Student: The target is an EthD family reductase: MAKGVFLAFSNAANDQVHEEYNEWYDNVHMKEVLALPGVISARRFKLANAQIMPGDDAGGRNYLALYEVEVENWEDLARVQQQGFADGNITINTDLLQLDPMVQTMVFEEITAETRG

The starting antibody Fv is: VH: DVQLQESGPSLVKPSQTLSLTCSVTGDIKNIYFWSWIRKFPGNRLEYMGYVFIFGFTGYNPSLKSRISITRDTSKNQYYLDLNSVTTEDTATYYCANLAYGYWGQGTLVTVSA VL: DIVLTQSPATLSVTPGNSVSLSCRASQSVGDKLHWYQQKSHESPRLLIKAASKRMSGIPSRFSGSGSGTDFTLSINSVETEDFGMYFCQQSEELQTTFGGGTKLEIK

In silico complex, binder last:
């Protein structure tokens, strides 16, 4: 079993729907993803109002969903997600989720963990 | 409800590229995969491939070197390009969402010299 | 690649009689097997989803059963409007496949 994180960077479809986008994401979408095999936990973040490199804007994506994952192999994670969409177990609300720029996703394998005690 | 309409040429010469458009109307907010299927003379269906709304595609291995499926989400249009056609590509072409059973009316494409 | 084998290729029936159409998968598809009807000059019509779930608007004379590798579409008391092609389709893999079809024709 390999441990890691699945990151989804996204934004609300327009400036008027941020509240609805976040409510949908928190109460529907994140829970659907969390229910997939291999997904252990989920947290969401909003782009902070200051960045270490001034002016960084995450490519226009104001929100991050971070999922802790544990899988037999990384190809399974992609397959499980795509199948979840195909089966209707994961949904996207295209009135609320920005599609241009498209959601950006990344998967990272954990190599080191340390906690400040 | 959701409606799909295929459009494009009905006659294509061998070695050319077959290009079709699927135009979609209706409530598609929960629809994420758009597929192309063709029916040959003799009633055999062949799944050609899909495009996911995030741009990821999957193609039938027998077509993988010749097929391209793309999308324009701003127009709700989905495109099929099939390169280097032969008379064996003569078929009725459908766009579809298989999860909900939405199909276009189909368009017959004849490949003939 | 999951191969779906339908039998018989052609089924001749007198209206009012009942029939069963078979679909066999080359490997397990769980319950992710779907049935379509296609009449001449029409688009395929989804009848049964997930082996046994009849779609809205489909007459109750149509029913599906099976799981894993062996599936059956049953039509009780065939009507003249039921003649045409029937296909099974699997969605266990995103690269879906269709069966070769069964032609239901008047005897």
């Amino acid at each position: 079993m390999a441990k890691g994180v699945f990151l989804a960077f996204s934004n609300a479809a327009n400036d008027q729907v941020h509240e609805e986008y976040n409510e949908w994401y928190d109460n529907v979408h994140m829970k659907e993803v969390l229910a997939l095999p291999g997904v252990i936990s989920a947290r969401r973040f909003k782009l902070a109002n200051a960045q270490i490199m001034p002016g960084d804007d995450a490519g226009g994506r104001n929100y991050l969903a971070l999922y802790e994952v544990e899988v037999e192999n990384w190809e399974d994670l992609a397959r499980v997600q795509q199948q979840g969409f195909a089966d209707g177990n994961i949904t996207i609300n295209t009135d609320l989720l920005q599609l241009d720029p498209m959601v950006q996703t990344m998967v990272f394998e954990e190599i080191t963990a340390e906690t400040r005690g | 409800d959701v409606q799909l309409q295929e459009s494009g040429p009905s006659l294509v010469k061998p070695s050319q590229t077959l290009s079709l458009t699927c135009s979609v109307t209706g409530d598609i907010k929960n629809i994420y995969f758009w597929s192309w299927i063709r029916k040959f003379p003799g009633n055999r269906l062949e799944y050609m491939g899909y495009v996911f709304i995030f741009g990821f595609t999957g193609y039938n291995p027998s077509l993988k070197s010749r097929i391209s499926i793309t999308r324009d989400t701003s127009k709700n249009q989905y495109y099929l390009d099939l390169n280097s056609v032969t008379t064996e590509d003569t078929a009725t072409y459908y766009c579809a969402n298989l999860a909900y059973g939405y199909w276009g009316q189909g368009t017959l494409v004849t490949v003939s010299a | 690649d999951i191969v779906l084998t339908q039998s018989p290729a052609t089924l001749s029936v007198t209206p009012g009689n009942s029939v069963s159409l078979s679909c066999r998968a080359s490997q397990s598809v769980g319950d992710k097997l779907h049935w379509y009807q296609q009449k001449s000059h029409e688009s395929p019509r989804l009848l049964i989803k997930a082996a046994s779930k009849r779609m809205s608007g489909i007459p109750s004379r149509f029913s599906g059963s099976g799981s894993g590798t062996d599936f059956t579409l049953s039509i009780n008391s065939v009507e003249t409007e039921d003649f045409g092609m029937y296909f099974c389709q699997q969605s266990e893999e995103l690269q879906t496949t269709f069966g070769g079809g069964t032609k239901l024709e008047i005897k």

Tutor: The structures and binding effects are computed, not measured, and may be mistaken.

Student: With sequential numbering, H: and L: marking the antibody chains and target residues unprefixed, what do F to L at position H:54 and A to G at position H:99 do?

Tutor: Predicted binding is stronger, so this becomes the working design. Leucine keeps phenylalanine's contacts with I92 and M102 but loses L97 and V103, while glycine gives up a faint touch on A86. This hydrophobic patch apparently needs no aromatic ring, though either change could supply the gain.

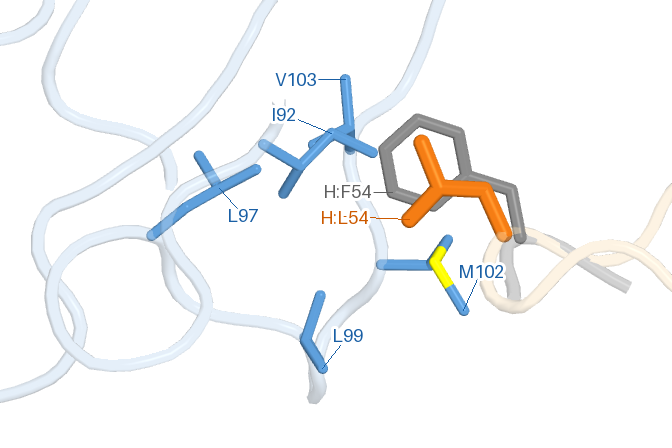
F to L at position H:54, old side chain gray and new orange, with target I92, M102 and V103 in blue. Only one of the repeated predictions is pictured each time, with dashes for its possible hydrogen bonds; the description keeps to bonds found in a majority of the models.

Student: What about F to W at position H:33 with E to D at position L:93?

Tutor: Computed binding goes down sharply, and neither stays. Tryptophan adds Q82 to the contacts with F85 and A86, while the shorter aspartate no longer grazes Q83. These small differences don't explain so large a drop.

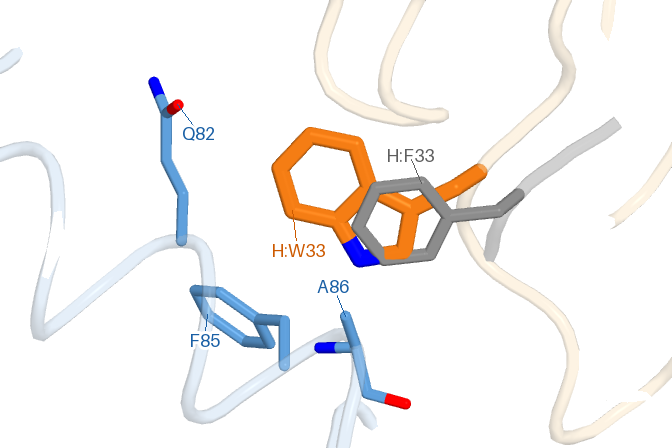
F to W at position H:33, beside Q82, F85 and A86.

Student: And Y to N at position H:32, F to W at H:33, K to R at L:32 and Q to L at L:95?

Tutor: The predicted effect is positive, and all four carry forward. H:N32 loses tyrosine's contact with T91 but still hydrogen bonds to the I92 backbone. H:W33 lies against F85 and A86, as phenylalanine does. L:R32 preserves the salt bridge to D87 and adds contact with Q83, while L:95 stays off the target. No single change can take the credit.

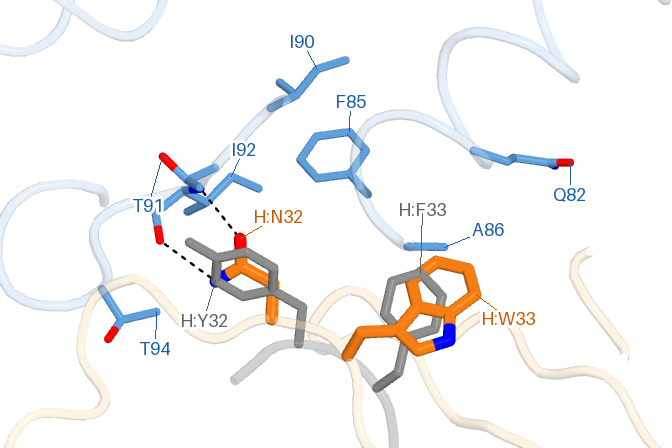
Y to N at position H:32 and F to W at H:33, near F85, A86 and I92.

Student: How do I to S at position H:28 and Y to R at position H:100 fare?

Tutor: Predicted binding is improved, and both join the working design. Serine loses a marginal contact with T94, and arginine only skims G88 and T91. The benefit may be indirect, since L:R32 and the L:E92 backbone gain hydrogen bonds to Q83, and L:K49 to the D87 backbone.

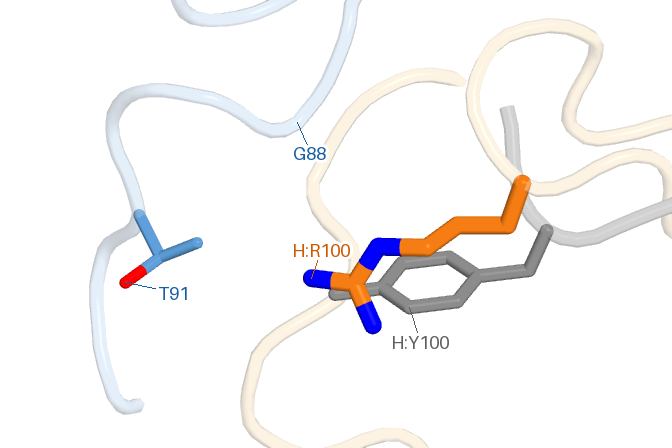
Y to R at position H:100, beside G88 and T91.

Student: What follows from K to L at position H:29 and K to R at position L:49?

Tutor: Predicted binding is weaker, so both lysines remain. H:L29 still meets D95 but loses N93 and the backbone hydrogen bonds to T94, while L:R49 loses the bond to D87. Leucine has the same backbone groups, so the loop may have shifted.

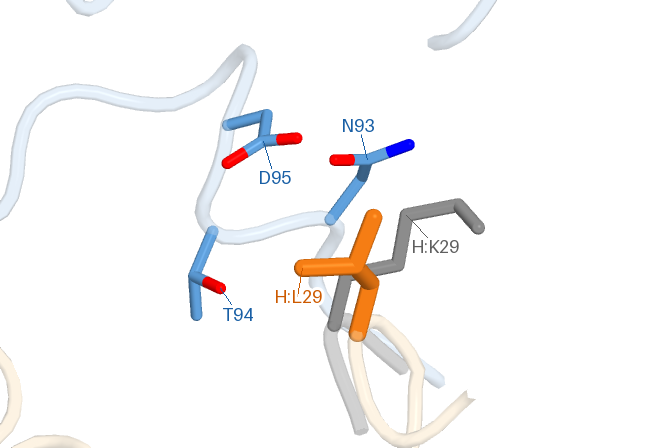
K to L at position H:29, near N93, T94 and D95.

Student: And W to F at position H:33 with F to Y at position H:52?

Tutor: This variant is predicted to impair binding and is set aside. Both rings keep their partners, and H:Y52 adds Q82, but L:R32 and L:E92 lose their hydrogen bonds to Q83. That indirect loss may be the cost.

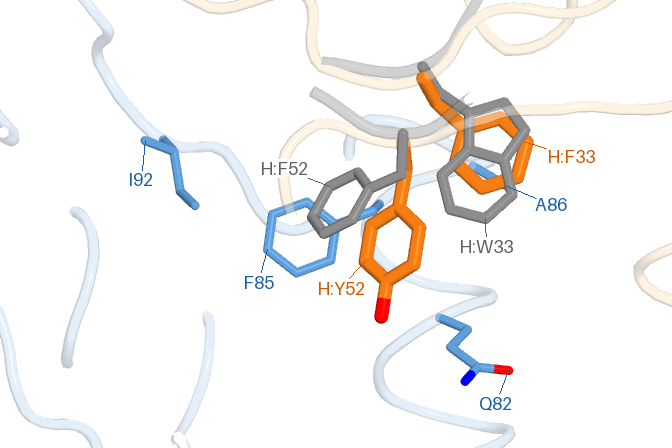
W to F at position H:33 and F to Y at H:52, around Q82, F85 and A86.

Student: What happens with L to I at position H:54 and E to Y at position L:93?

Tutor: Computed binding goes down, and the working design stands. Isoleucine, branching nearer the backbone, holds M102 and V103 but misses I92. Tyrosine, like glutamate, only brushes Q83. Elsewhere, H:T73 leaves L99 and L:R32 loses its bond to Q83.

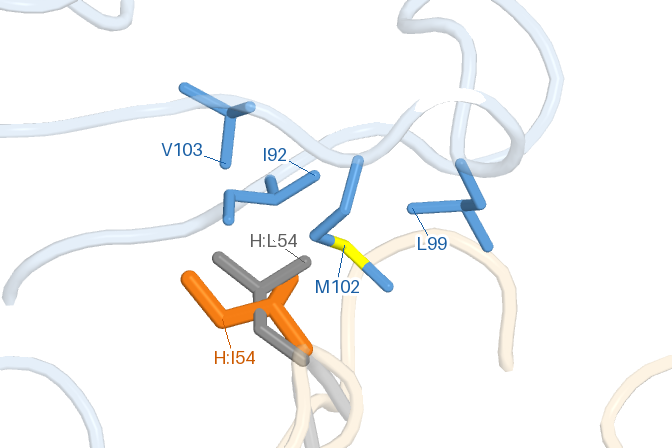
L to I at position H:54, among I92, M102 and V103.

Student: How about K to Y at position H:29 and S to K at position L:91?

Tutor: Predicted binding is about unchanged, and neither is adopted. H:Y29 keeps N93 and the backbone bonds to T94 but loses D95. L:K91 turns a faint contact with D87 into a salt bridge, perhaps offset by hydrogen bonds lost from L:R32 and L:K49.

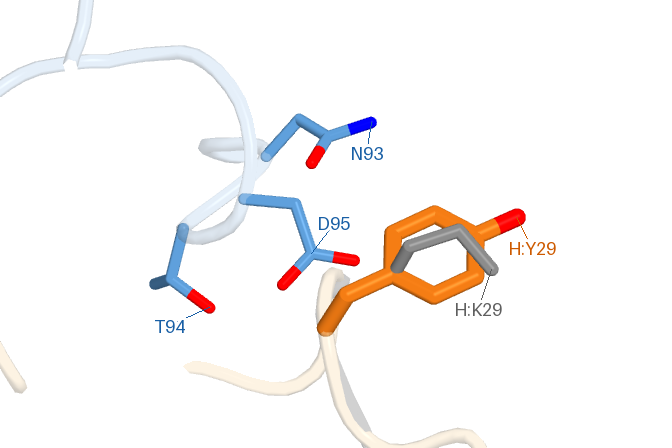
K to Y at position H:29, beside N93, T94 and D95.

Student: And F to L at position H:56 with G to N at position H:101?

Tutor: Computed binding goes up, making this the working design. Leucine rests against Q82 just as phenylalanine does, and H:101 has no lasting contact either way. H:I53 gains a hydrophobic contact with L99, yet light-chain hydrogen bonds to Q83 and D87 disappear, so the contacts give no clear explanation.

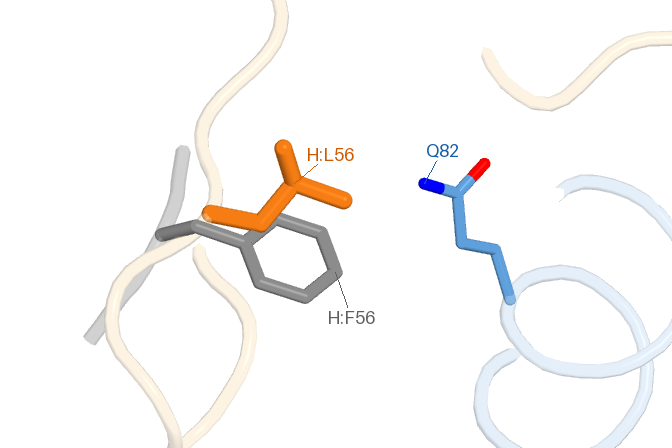
F to L at position H:56, next to Q82.

Student: What do F to P at position H:52 and S to P at position L:91 do?

Tutor: The predicted effect is negative, so both are dropped. L:P91 preserves the backbone bond to Q83, but H:P52 loses F85 and H:L56 comes away from Q82. Removing the ring that meets the aromatic F85 is a plausible cause.

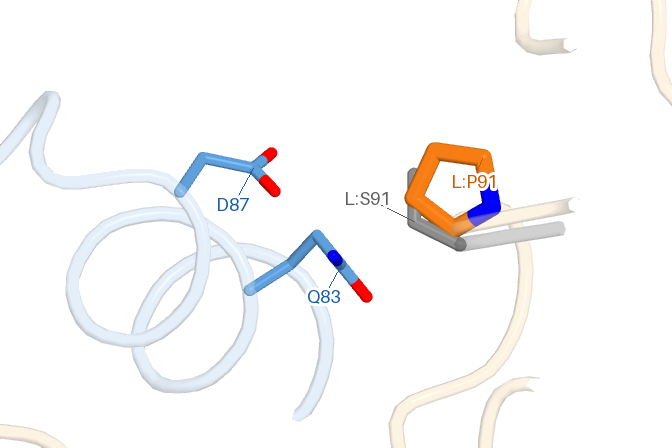
S to P at position L:91, near Q83 and D87.

Student: What about N to I at position H:32 and R to S at position H:100?

Tutor: Predicted binding is reduced, and neither is kept. Isoleucine still touches I92, but its nonpolar side chain cannot hydrogen bond to that backbone. Serine loses arginine's slight contacts, and nearby packing against N93, T91 and Q82 also goes.

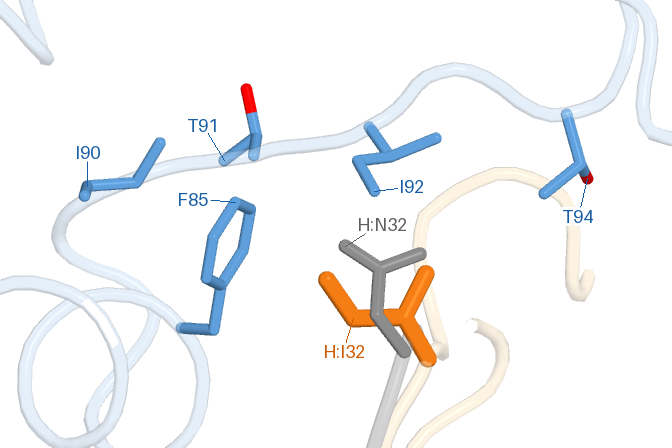
N to I at position H:32, beside T91 and I92.

Student: And L to I at position H:54, now with L to V at position L:94?

Tutor: Computed binding stays roughly level, so the leucines remain. H:I54 again misses I92, and the shorter L:V94 keeps Q82 but loses Q83. A new salt bridge from L:E92 to R79 may compensate.

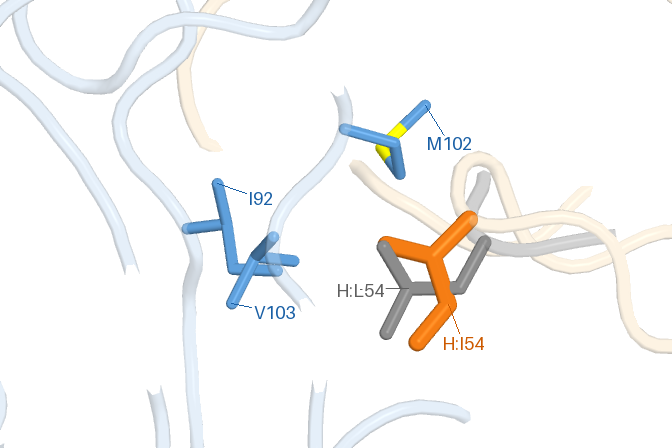
L to I at position H:54, facing I92, M102 and V103.

Student: How do K to H at position H:29 and S to K at position L:91 compare?

Tutor: Predicted binding is essentially unchanged, and the working design stands. Histidine reproduces lysine's contacts, including the backbone bonds to T94. L:K91 trades a backbone bond to Q83 for a salt bridge to D87, while L:E92 picks up a bond to Q83.

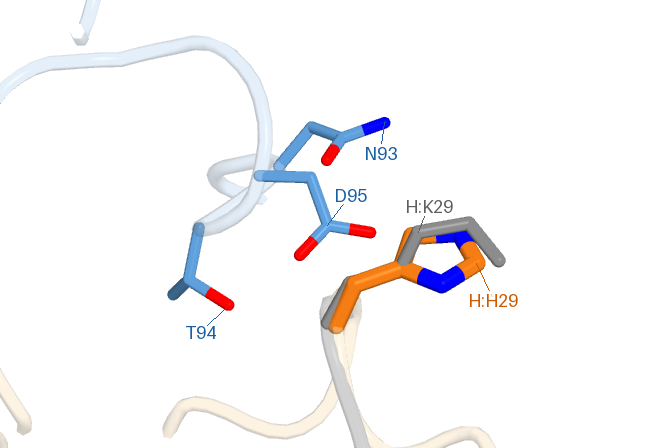
K to H at position H:29, near N93, T94 and D95.

Student: What comes of N to E at position H:30 and G to K at position H:99?

Tutor: The pair is predicted to impair binding and is discarded. H:30 switches from T91 to N93, lysine presses against D87 without a salt bridge, and H:W33 loses Q82. A long side chain may fit poorly where glycine just skirts the helix.

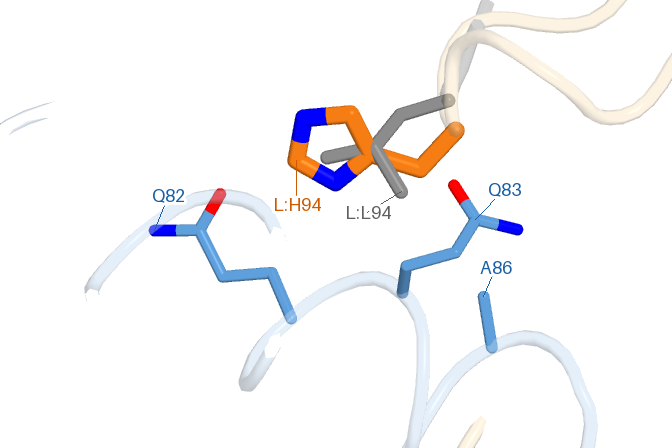
L to H at position L:94, beside Q82, Q83 and A86.

Student: The variant preceding that pair has F to S at position H:52 and L to H at position L:94. How does it fare against the same working design?

Tutor: Predicted binding is weaker, so neither carries forward. Histidine replaces leucine's purely packing role with added hydrogen bonds to Q82 and Q83, but serine loses F85 entirely and H:L54 loses V103. The polar gains apparently cannot cover the hydrophobic losses.

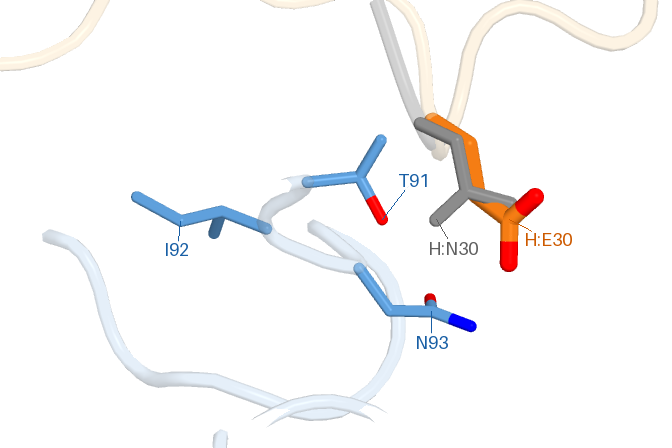
N to E at position H:30, near T91, I92 and N93.

Student: And K to R at position H:29 with L to V at position H:56?

Tutor: The predicted effect is negative, and both are left out. Arginine keeps lysine's contacts and adds a salt bridge to D95, but valine hardly reaches Q82, suggesting that it is too short.

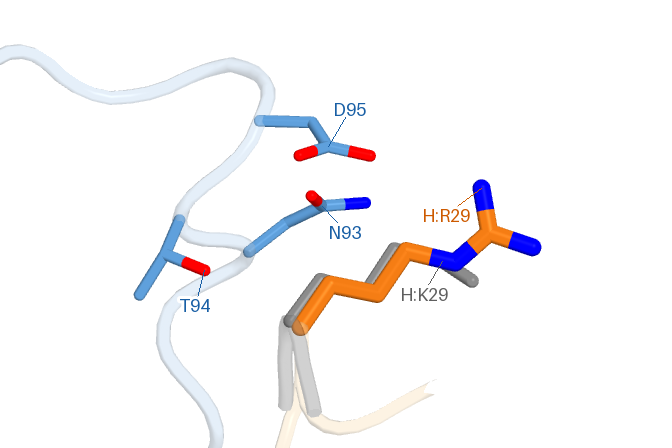
K to R at position H:29, beside N93, T94 and D95.

Student: What about F to L at position H:52 and L to F at position H:56?

Tutor: Predicted binding is much weaker, and the working design stands. H:L52 still meets F85, but H:F56 only grazes Q82, H:W33 loses Q82 and H:N30 loses T91. Swapping the ring's location may unsettle the surrounding fit.

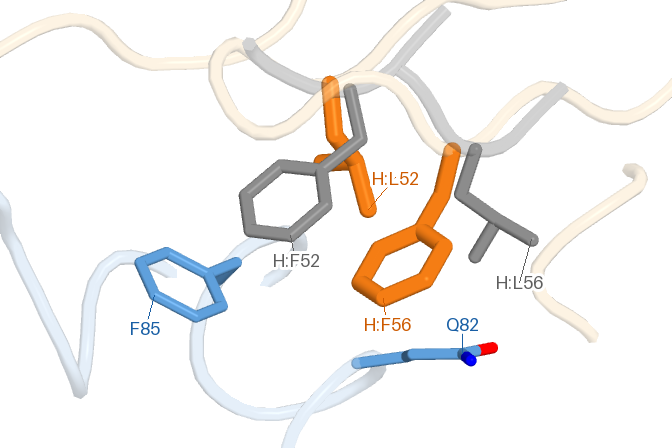
F to L at position H:52 and L to F at H:56, near Q82 and F85.

Student: Which design comes out best overall?

Tutor: The current working design, with far stronger predicted binding than the start. It carries H:S28, H:N32, H:W33, H:L54, H:L56, H:G99, H:R100, H:N101, L:R32 and L:L95: VH: DVQLQESGPSLVKPSQTLSLTCSVTGDSKNINWWSWIRKFPGNRLEYMGYVFILGLTGYNPSLKSRISITRDTSKNQYYLDLNSVTTEDTATYYCANLGRNYWGQGTLVTVSA VL: DIVLTQSPATLSVTPGNSVSLSCRASQSVGDRLHWYQQKSHESPRLLIKAASKRMSGIPSRFSGSGSGTDFTLSINSVETEDFGMYFCQQSEELLTTFGGGTKLEIK

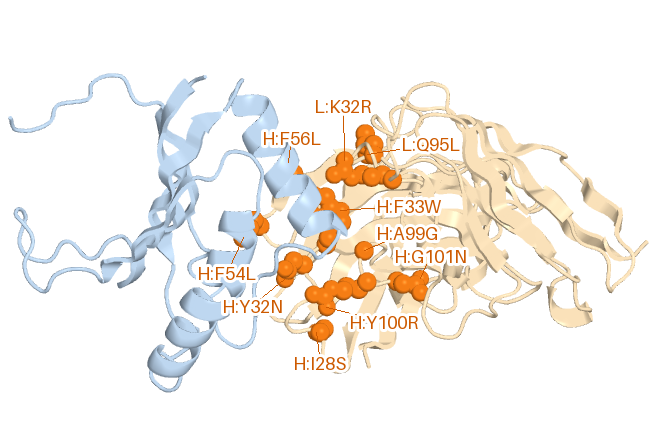
The final complex, target pale blue and binder pale orange, with changed side chains as orange spheres.

Student: What does this target want from a binder?

Tutor: Along the target helix, the predictions favor aromatic H:W33 and H:F52 against F85, with H:L56 and L:L94 reaching Q82 and the L:91 backbone bonding to Q83. On the loops, they favor aliphatic H:I53 against L99 and H:L54 against I92, M102 and V103. They also favor a hydrogen-bonding side chain at H:32 for the I92 backbone, and an H:29 residue that preserves the backbone bonds to T94.

They argue against replacing H:F52 or L:E93, shortening H:56 to valine or putting lysine at H:99, and added salt bridges bring no dependable predicted gain. Since every variant combines changes, these preferences remain inferences.